Nanobody design review: a bacterial Cupin 2 domain-containing protein

A tryptophan, flanked on its strand by a phenylalanine and a tyrosine, marks the site on this bacterial Cupin 2 domain-containing protein. The binder is a 124-residue nanobody. All structures and binding effects described here are computed, and none has been measured.

Target sequence: MPDNGNLLDRLPPPGGDESFDTLFERAGTRIERIVSHGHASPPGFWYDQEQAEWVIVVQGEAVLAFADGERREMRAGDWVTIAPHRRHRVESTGPATVWLAVHVDS

Starting nanobody: DVQLVESGGGLVQPGGSLRLSCAASGRTSSIYVMGWFRQAPGKEREFIGAINLRRRITYYAVSEKGRFTISRDNSKNTLYLQMNSLRPEDTAVYYCAAGLKNSFFPNIEDPDYWGQGTLVTVSS

Backbone model:
């Protein structure tokens, strides 16, 4: 695993699936880059995960929706912490949207 | 190739519980996603939920109302489906599925491998 880089380098082009790249993983912590091009969670499902997640939109925009009805519109620089088992989905993303997500064991 | 073998199906009374297992064998290191589907008589196969093994993220169909829980045993390459408060409407053949792509599972076309299924009958 390289020990340095730039989140905005080598972005996958539009027209494919969302991209997920692990940047760092040690001792119950995993950091990944996510690249979205208008992607959204498929209709009819929720994420429900064991790890807490801290996620920031580095570039672009997105909307997160939570099963409790909360919606968060996120622009570049906006971040959110998602508690373990808090059901959520990605409602929408803009073109060339880059996220950084940190997953941590509780 | 990957082989998936489901077990744990059977006859259960309404309100009861069952735990289904899906043992994966073969080239299991290539699996990205494992999940569960079911098919009731006369109905189309429907998605229940899945786990993305690389990202360690579990997700469920919105129609699932918290009665079912997906888990796995990393050391045994085994996926579980815990089903509680079973109803006659849950009677179906339950299928384990696996995918080799870093993608979602909700459509029947998405998995690369399927188990043969295990029958769950919830008696009236």
């Amino acid at each position: 695993m390289p020990d340095n880089g730039n989140l905005l380098d080598r972005l996958p082009p539009p027209g494919g699936d969302e991209s997920f790249d692990t940047l760092f993983e040690r001792a119950g912590t995993r950091i990944e880059r996510i690249v979205s091009h208008g992607h959204a969670s498929p209709p009819g499902f929720w994420y429900d995960q064991e790890q807490a997640e801290w996620v920031i939109v580095v570039q672009g925009e997105a909307v997160l929706a939570f099963a409790d009805g909360e919606r968060r519109e996120m622009r570049a620089g906006d971040w959110v912490t998602i508690a373990p088992h808090r059901r959520h989905r990605v409602e929408s993303t803009g073109p060339a949207t880059v996220w950084l997500a940190v997953h941590v064991d509780s | 190739d990957v082989q998936l073998v489901e077990s744990g199906g059977g006859l259960v009374q309404p309100g009861g519980s069952l735990r289904l297992s899906c043992a994966a064998s073969g080239r299991t290191s290539s699996i990205y996603v494992m999940g569960w589907f079911r098919q009731a008589p006369g109905k189309e196969r429907e998605f229940i939920g899945a786990i993305n093994l690389r990202r360690r993220i579990t997700y469920y169909a919105v129609s699932e109302k918290g009665r079912f829980t997906i888990s796995r045993d990393n050391s045994k390459n085994t996926l579980y489906l815990q089903m509680n408060s079973l109803r006659p409407e849950d009677t179906a053949v339950y299928y384990c599925a696996a995918g080799l792509k870093n993608s979602f599972f909700p459509n029947i076309e998405d998995p690369d491998y399927w188990g043969q299924g295990t029958l769950v009958t919830v008696s009236s």

Numbering runs sequentially along each chain, without an antibody scheme. In the starting model, binder Thr58, Tyr60 and Val62, running from CDR2 into the framework, pair backbone to backbone with target Asp48, Trp46 and Gly44. Binder Arg55 reaches target Phe20, Arg30 and Glu32, while CDR3 rests on target Pro42 and Phe45. Each round mutates the best design so far, called the parent.

1. As for R55N with S103K, the binder ends up with much worse predicted binding. In the parent, Arg55 lies against target Phe20, forms a salt bridge with Glu32 and makes a backbone hydrogen bond to Arg30. Binder Ser103, in CDR3, has no stable contact. The variant cannot be placed reliably on the target. Asparagine lacks arginine's reach and charge, a plausible cause, although the two mutations are not tested separately.

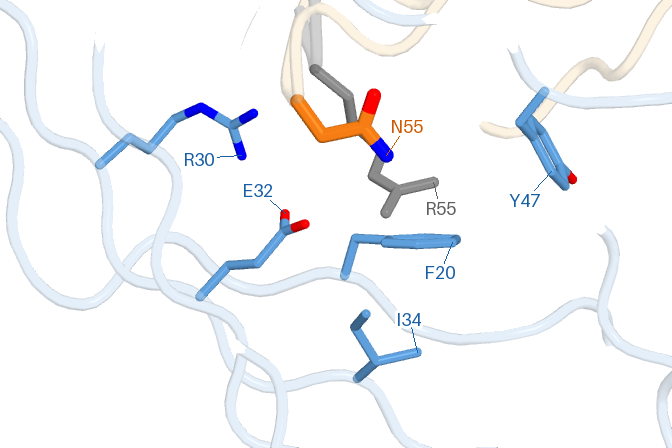
R55N, with the old side chain in gray, the new one in orange, and target Phe20, Arg30, Glu32, Ile34 and Tyr47 in blue. Here and below, any dashes link polar atoms that lie close in one sampled model; only those that persist from model to model count as bonds in the text.

2. R55L with T58V: predicted binding deteriorates sharply versus the parent. No dependable model of the complex emerges. Leucine could in principle cover target Phe20, but it cannot pair with Glu32. Binder Thr58 holds target Asp48 through its backbone, which valine could also do, so the missing charge is the more obvious suspect, though the lost hydroxyl may matter too.

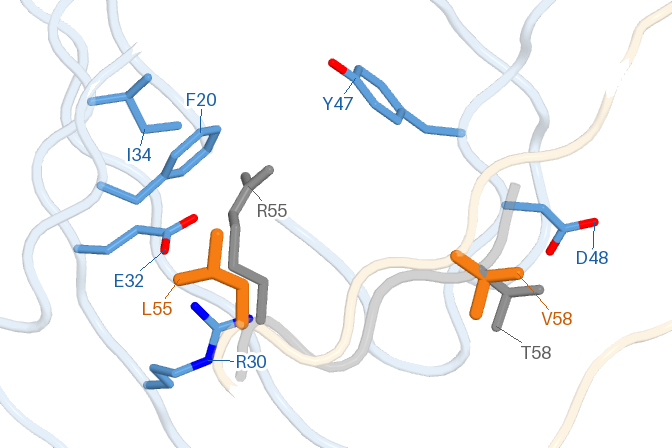
R55L and T58V, shown with target Phe20, Arg30, Glu32 and Asp48.

3. Relative to the parent, R55E with R56H is predicted to make the nanobody a far poorer binder. Its position on the target becomes uncertain. Glutamate would put a negative charge where binder Arg55 meets target Glu32, probably turning attraction into repulsion despite the nearby target Arg30. Binder Arg56 only grazes target Arg30 and Gln51 in the parent, so the histidine's share is unclear.

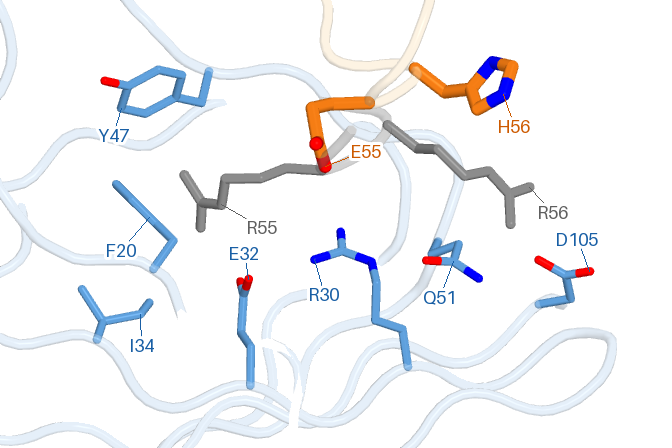
R55E and R56H, shown with target Phe20, Arg30, Glu32, Gln51 and Asp105.

4. All told, the T58I and F104L variant is expected to bind the target much more weakly. The parent's Phe104 rests on target Pro42 and Phe45, and its Thr58 pairs with the backbone of target Asp48. Leucine removes an aromatic ring, while isoleucine adds nonpolar bulk beside an acidic residue. Either could hurt, and without a trustworthy structure of the variant the cause stays open.

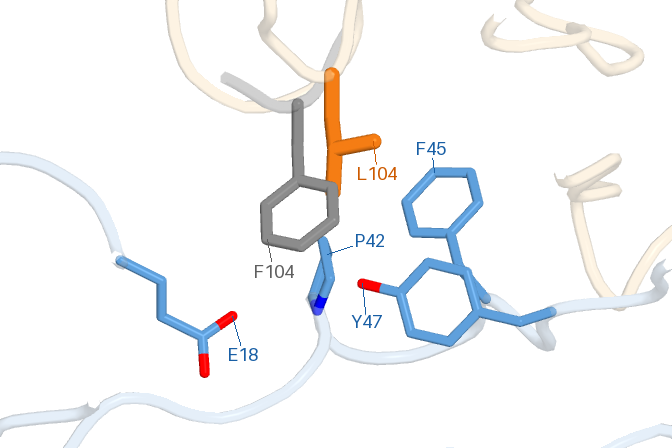
F104L, shown with target Glu18, Pro42, Phe45 and Tyr47.

5. As for Y59I with D110G, the binder ends up binding better in the prediction, and both mutations carry forward. Ile59 touches target Phe45 and Tyr47 just as the tyrosine does, while binder position 110 has no lasting contact before or after. Elsewhere, binder Arg56 settles against target Gln51, and binder Phe104 leaves target Pro42 and Phe45. A smaller aliphatic side chain may fit the aromatic patch more comfortably, or glycine may let CDR3 rearrange.

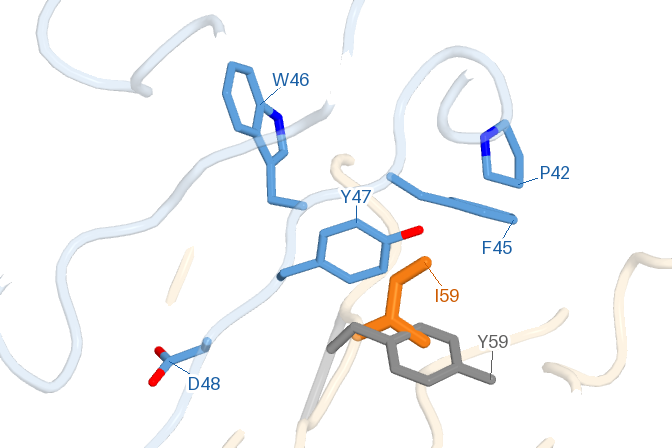
Y59I, shown with target Pro42, Phe45, Trp46, Tyr47 and Asp48.

6. I59L with S103K: modelled binding improves over the parent, and this variant takes its place. Leu59 keeps target Phe45 and Tyr47 and also reaches Trp46. Lys103 forms a salt bridge with target Asp17, which the serine only brushes, while binder Pro106 comes off target Phe45. Leucine branches farther from the backbone than isoleucine, which may suit this surface, but the gain could come from either mutation.

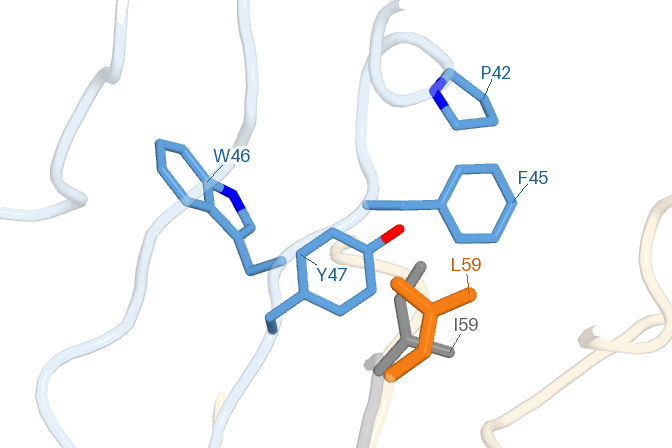
I59L, shown with target Pro42, Phe45, Trp46 and Tyr47.

7. Relative to the parent, R54N with L59V gives a much poorer predicted binder. Binder position 54 only skims target Arg30, whichever residue it carries. Val59 still meets target Phe45 and Tyr47 but loses Trp46, and the return of binder Pro106 to target Phe45 does not compensate. Valine is probably too short for the patch, although an indirect effect of R54N cannot be excluded.

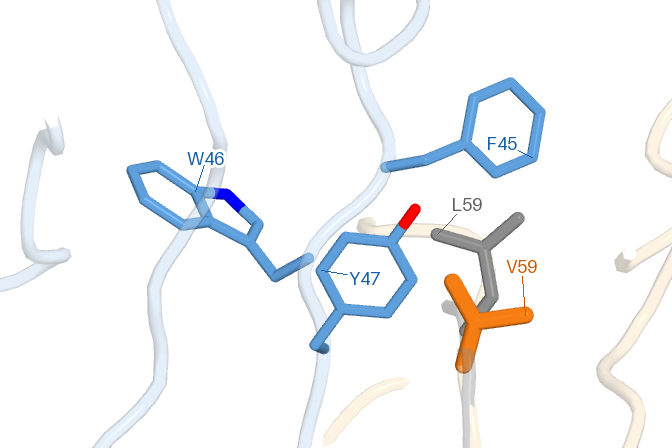
L59V, shown with target Phe45, Trp46 and Tyr47.

8. All told, the R55F and R56M variant is computed to bind far more weakly. In this parent both arginines are engaged: Arg55 pairs with target Glu32, while Arg56 pairs with target Glu50 and Asp105 and leans on Gln51. The variant finds no well-defined placement. Phenylalanine and methionine offer bulk without charge, so they would probably leave these acidic residues without partners.

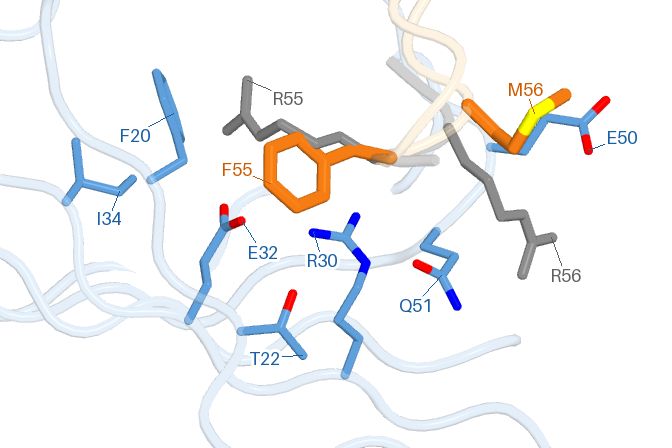
R55F and R56M, shown with target Phe20, Arg30, Glu32, Glu50 and Gln51.

9. As for T58K with L59M, the binder is predicted to bind about as well as before, so the parent stays. Lys58 preserves the backbone bond to target Asp48 and adds a salt bridge to Glu50. Met59 keeps target Phe45 and Tyr47 and trades Trp46 for Pro42, while binder Pro106 picks up target Phe45. Both flexible side chains may be tolerated, or a gain from one may offset a loss from the other.

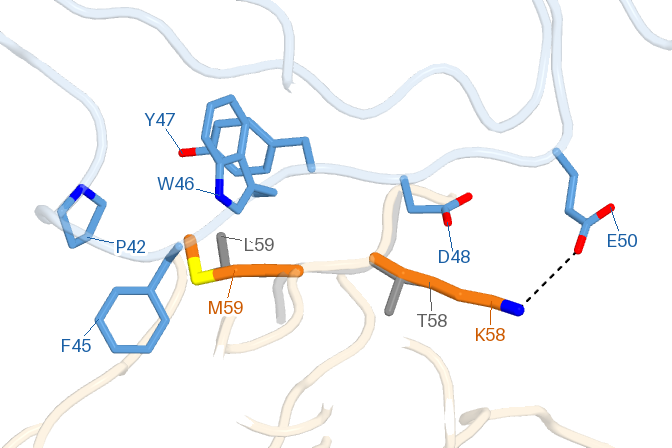
L59M and T58K, shown with target Pro42, Phe45, Trp46, Tyr47, Asp48 and Glu50.

10. L59Y with P106S: predicted binding falls far below the parent's. Tyr59 contacts target Phe45 and Tyr47 but misses Trp46. Ser106 lightly touches target Pro42, where the parent's proline has no consistent contact. Binder Arg55 stops leaning on target Arg30, and binder Arg56 leaves target Gln51 and Asp105 for Glu25, close to the like charge of Arg30. The larger ring may be shifting CDR2, though removing a proline could also loosen CDR3.

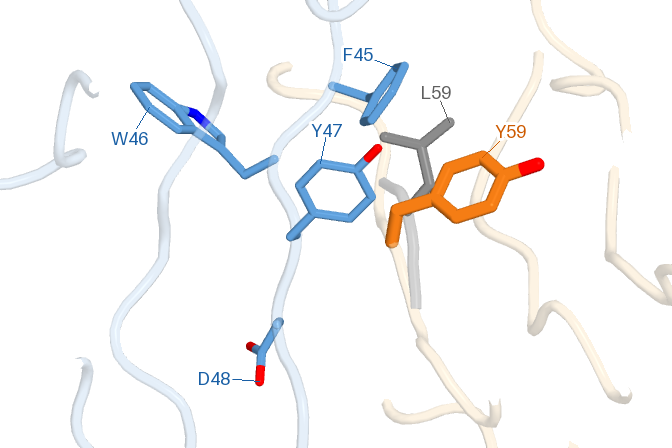
L59Y, shown with target Phe45, Trp46, Tyr47 and Asp48.

11. Relative to the parent, T58I with P106R makes the nanobody a much poorer binder in the model. Ile58 retains the backbone bond to target Asp48 and now also presses against that residue, and Arg106 gains contact with target Pro42. Binder Glu64, however, loses its salt bridge to target Arg87. That loss, or nonpolar bulk beside Asp48, may contribute, but the contacts do not readily explain so large a drop.

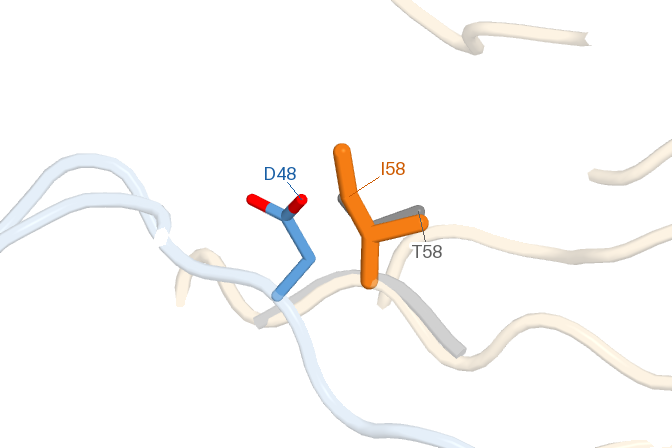
T58I, shown with target Asp48.

12. All told, the K103S and E109K variant is expected to bind much as the parent does, and it is not adopted. Ser103 gives up the salt bridge to target Asp17, binder position 109 has no steady partner with either charge, and binder Pro106 moves onto target Phe45. The bridge to Asp17 therefore seems to be worth little, unless the other changes mask its loss.

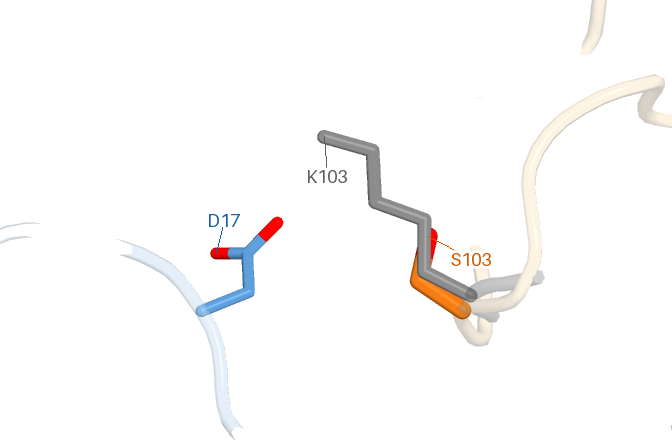
K103S, shown with target Asp17.

13. As for T58I with L59Y, predicted binding ends up much worse. The parent uses these neighbours to pair with the backbone of target Asp48 and to cover Phe45, Trp46 and Tyr47. The variant yields no reliable arrangement to compare with that. Each mutation has already appeared in a steep decline with a different partner, which casts suspicion on both without separating their effects.

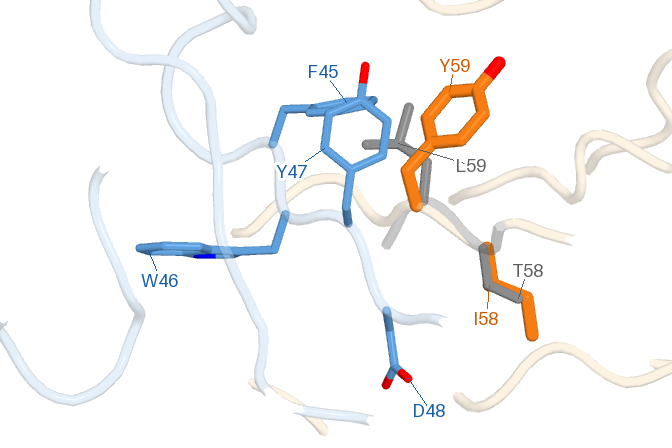
L59Y and T58I, shown with target Phe45, Trp46, Tyr47 and Asp48.

14. R55Y with T58H: computed binding deteriorates greatly versus the parent. The geometry of the complex is too uncertain to assign new contacts. Tyrosine might lie against target Phe20, but it cannot reproduce the salt bridge from binder Arg55 to target Glu32, a shortcoming shared by the earlier replacements. Whether His58 also disturbs the backbone pairing with target Asp48 is unknown.

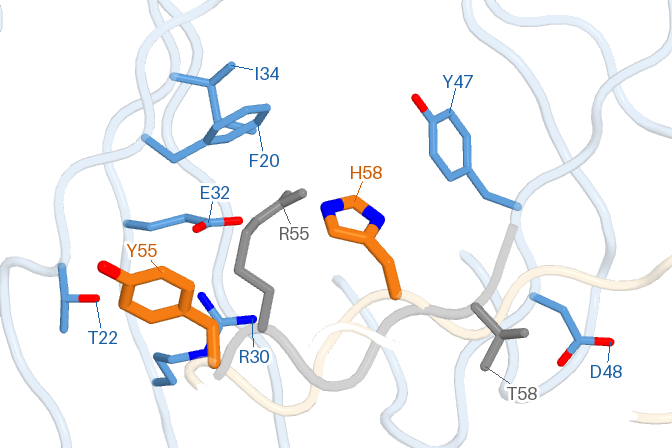
R55Y and T58H, with the variant laid onto the parent's pose, beside target Phe20, Arg30, Glu32 and Asp48.

15. Relative to the parent, K103S with N107L makes a better predicted binder, and both mutations are kept. The salt bridge to target Asp17 disappears, and neither asparagine nor leucine at binder position 107 makes a sustained contact. The neighbouring binder Ile108, however, comes to rest on target Phe45. Since K103S accompanies no gain in round 12, N107L is the likelier contributor, perhaps by reshaping CDR3, but it is not tested alone.

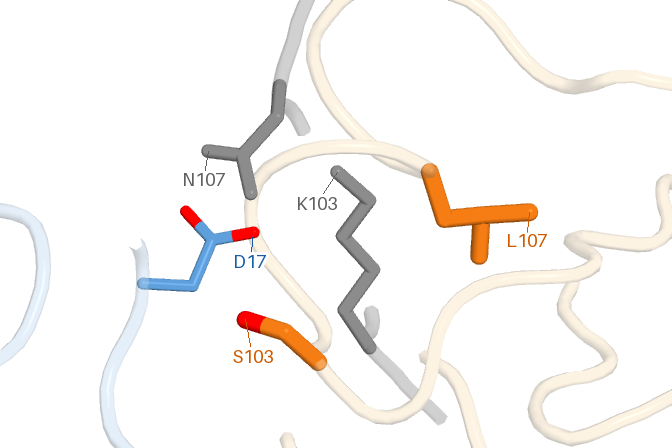
K103S and N107L, shown with target Asp17.

16. All told, T58I with L59Y on the new parent is predicted to bind far more weakly. This time the contacts can be read. Ile58 keeps the backbone bond to target Asp48, but Tyr59 holds only target Tyr47, losing leucine's contacts with Phe45 and Trp46. Binder Phe105 gains target Pro42. Poorer coverage of the aromatic patch is a reasonable explanation, with a possible added cost from Ile58.

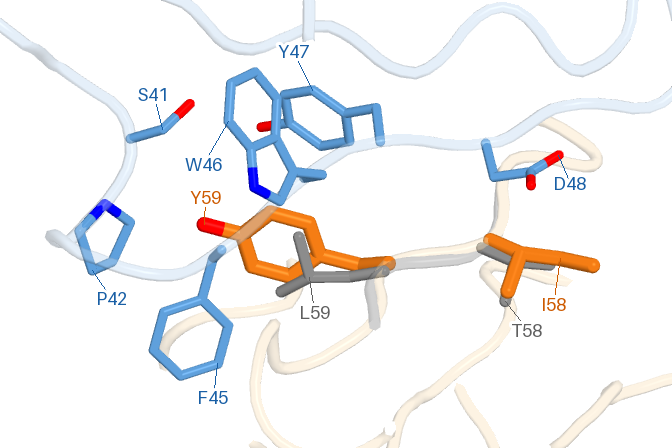
L59Y and T58I, shown with target Pro42, Phe45, Trp46, Tyr47 and Asp48.

17. As for T58R with L59Y, the binder ends up with far worse modelled binding. Arg58 keeps the backbone bond and adds salt bridges to target Asp48 and Glu50, plus a hydrogen bond to His85. Tyr59 again touches only target Tyr47. Binder Arg55 no longer rests on target Arg30, binder Arg56 exchanges target Gln51 and Asp105 for Glu25, and binder Phe105 meets target Pro42. The CDR2 changes echo round 10, suggesting that the new polar contacts cannot make up for tyrosine at position 59.

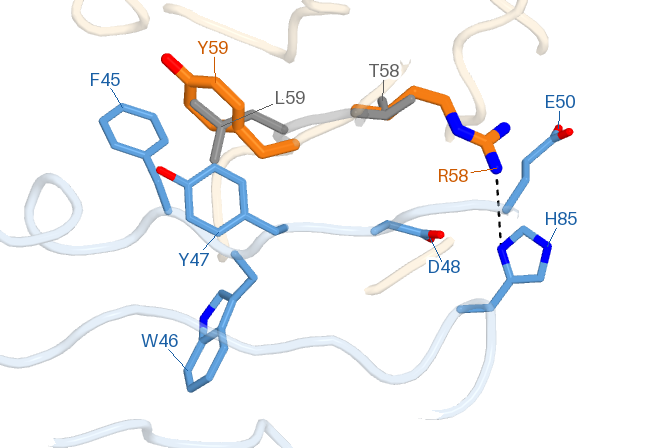
T58R and L59Y, shown with target Phe45, Trp46, Tyr47, Asp48, Glu50 and His85.

The best design overall comes from round 15 and is predicted to bind far better than the start, with a confidently modelled interface. Its net mutations are Y59L, N107L and D110G, since position 103 has returned to serine.

Final nanobody: DVQLVESGGGLVQPGGSLRLSCAASGRTSSIYVMGWFRQAPGKEREFIGAINLRRRITLYAVSEKGRFTISRDNSKNTLYLQMNSLRPEDTAVYYCAAGLKNSFFPLIEGPDYWGQGTLVTVSS

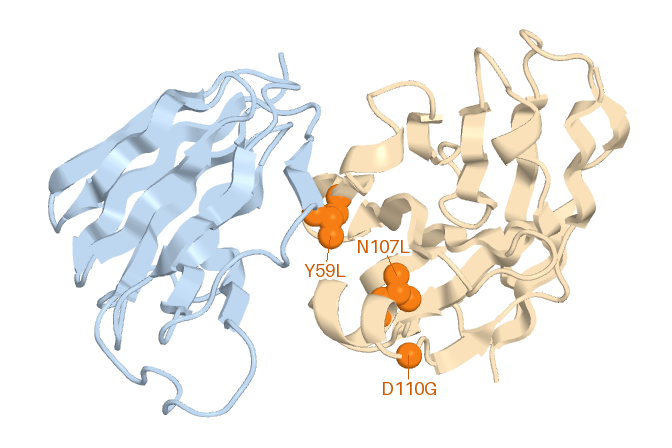
The whole final complex, with the target in pale blue, the binder in pale orange and the side chains that differ from the start as orange spheres.

The predictions favor a binder that pairs its backbone with target Gly44, Trp46 and Asp48, here through binder Val62, Tyr60 and Thr58, and covers the adjoining aromatic patch with nonpolar side chains. Leucine is the preferred residue at binder position 59, where it spans target Phe45, Trp46 and Tyr47, and methionine is a possible alternative. Around it, binder Phe47, Ala61 and Ile108 meet target Phe45, while binder Ile57 and Phe104 meet target Tyr47. Binder Leu107 and Gly110 belong to the favored design, though any benefit from them appears indirect.

On the charged side of the site, the predictions favor arginine at binder position 55, long enough to lie on target Phe20 and pair with Glu32. Binder Arg56 supports it at target Gln51 and Asp105. Threonine is the safest choice at binder position 58, and lysine appears tolerable alongside Met59.

The changes to avoid are replacing Arg55, shortening Leu59 to valine or returning it to tyrosine, and putting isoleucine at position 58. Each accompanies a large predicted loss wherever it is tried, though always with a second mutation. Added salt bridges to target Asp17, Asp48 or Glu50 bring no clear predicted benefit of their own, so the aromatic fit and the Arg55 pairing deserve priority.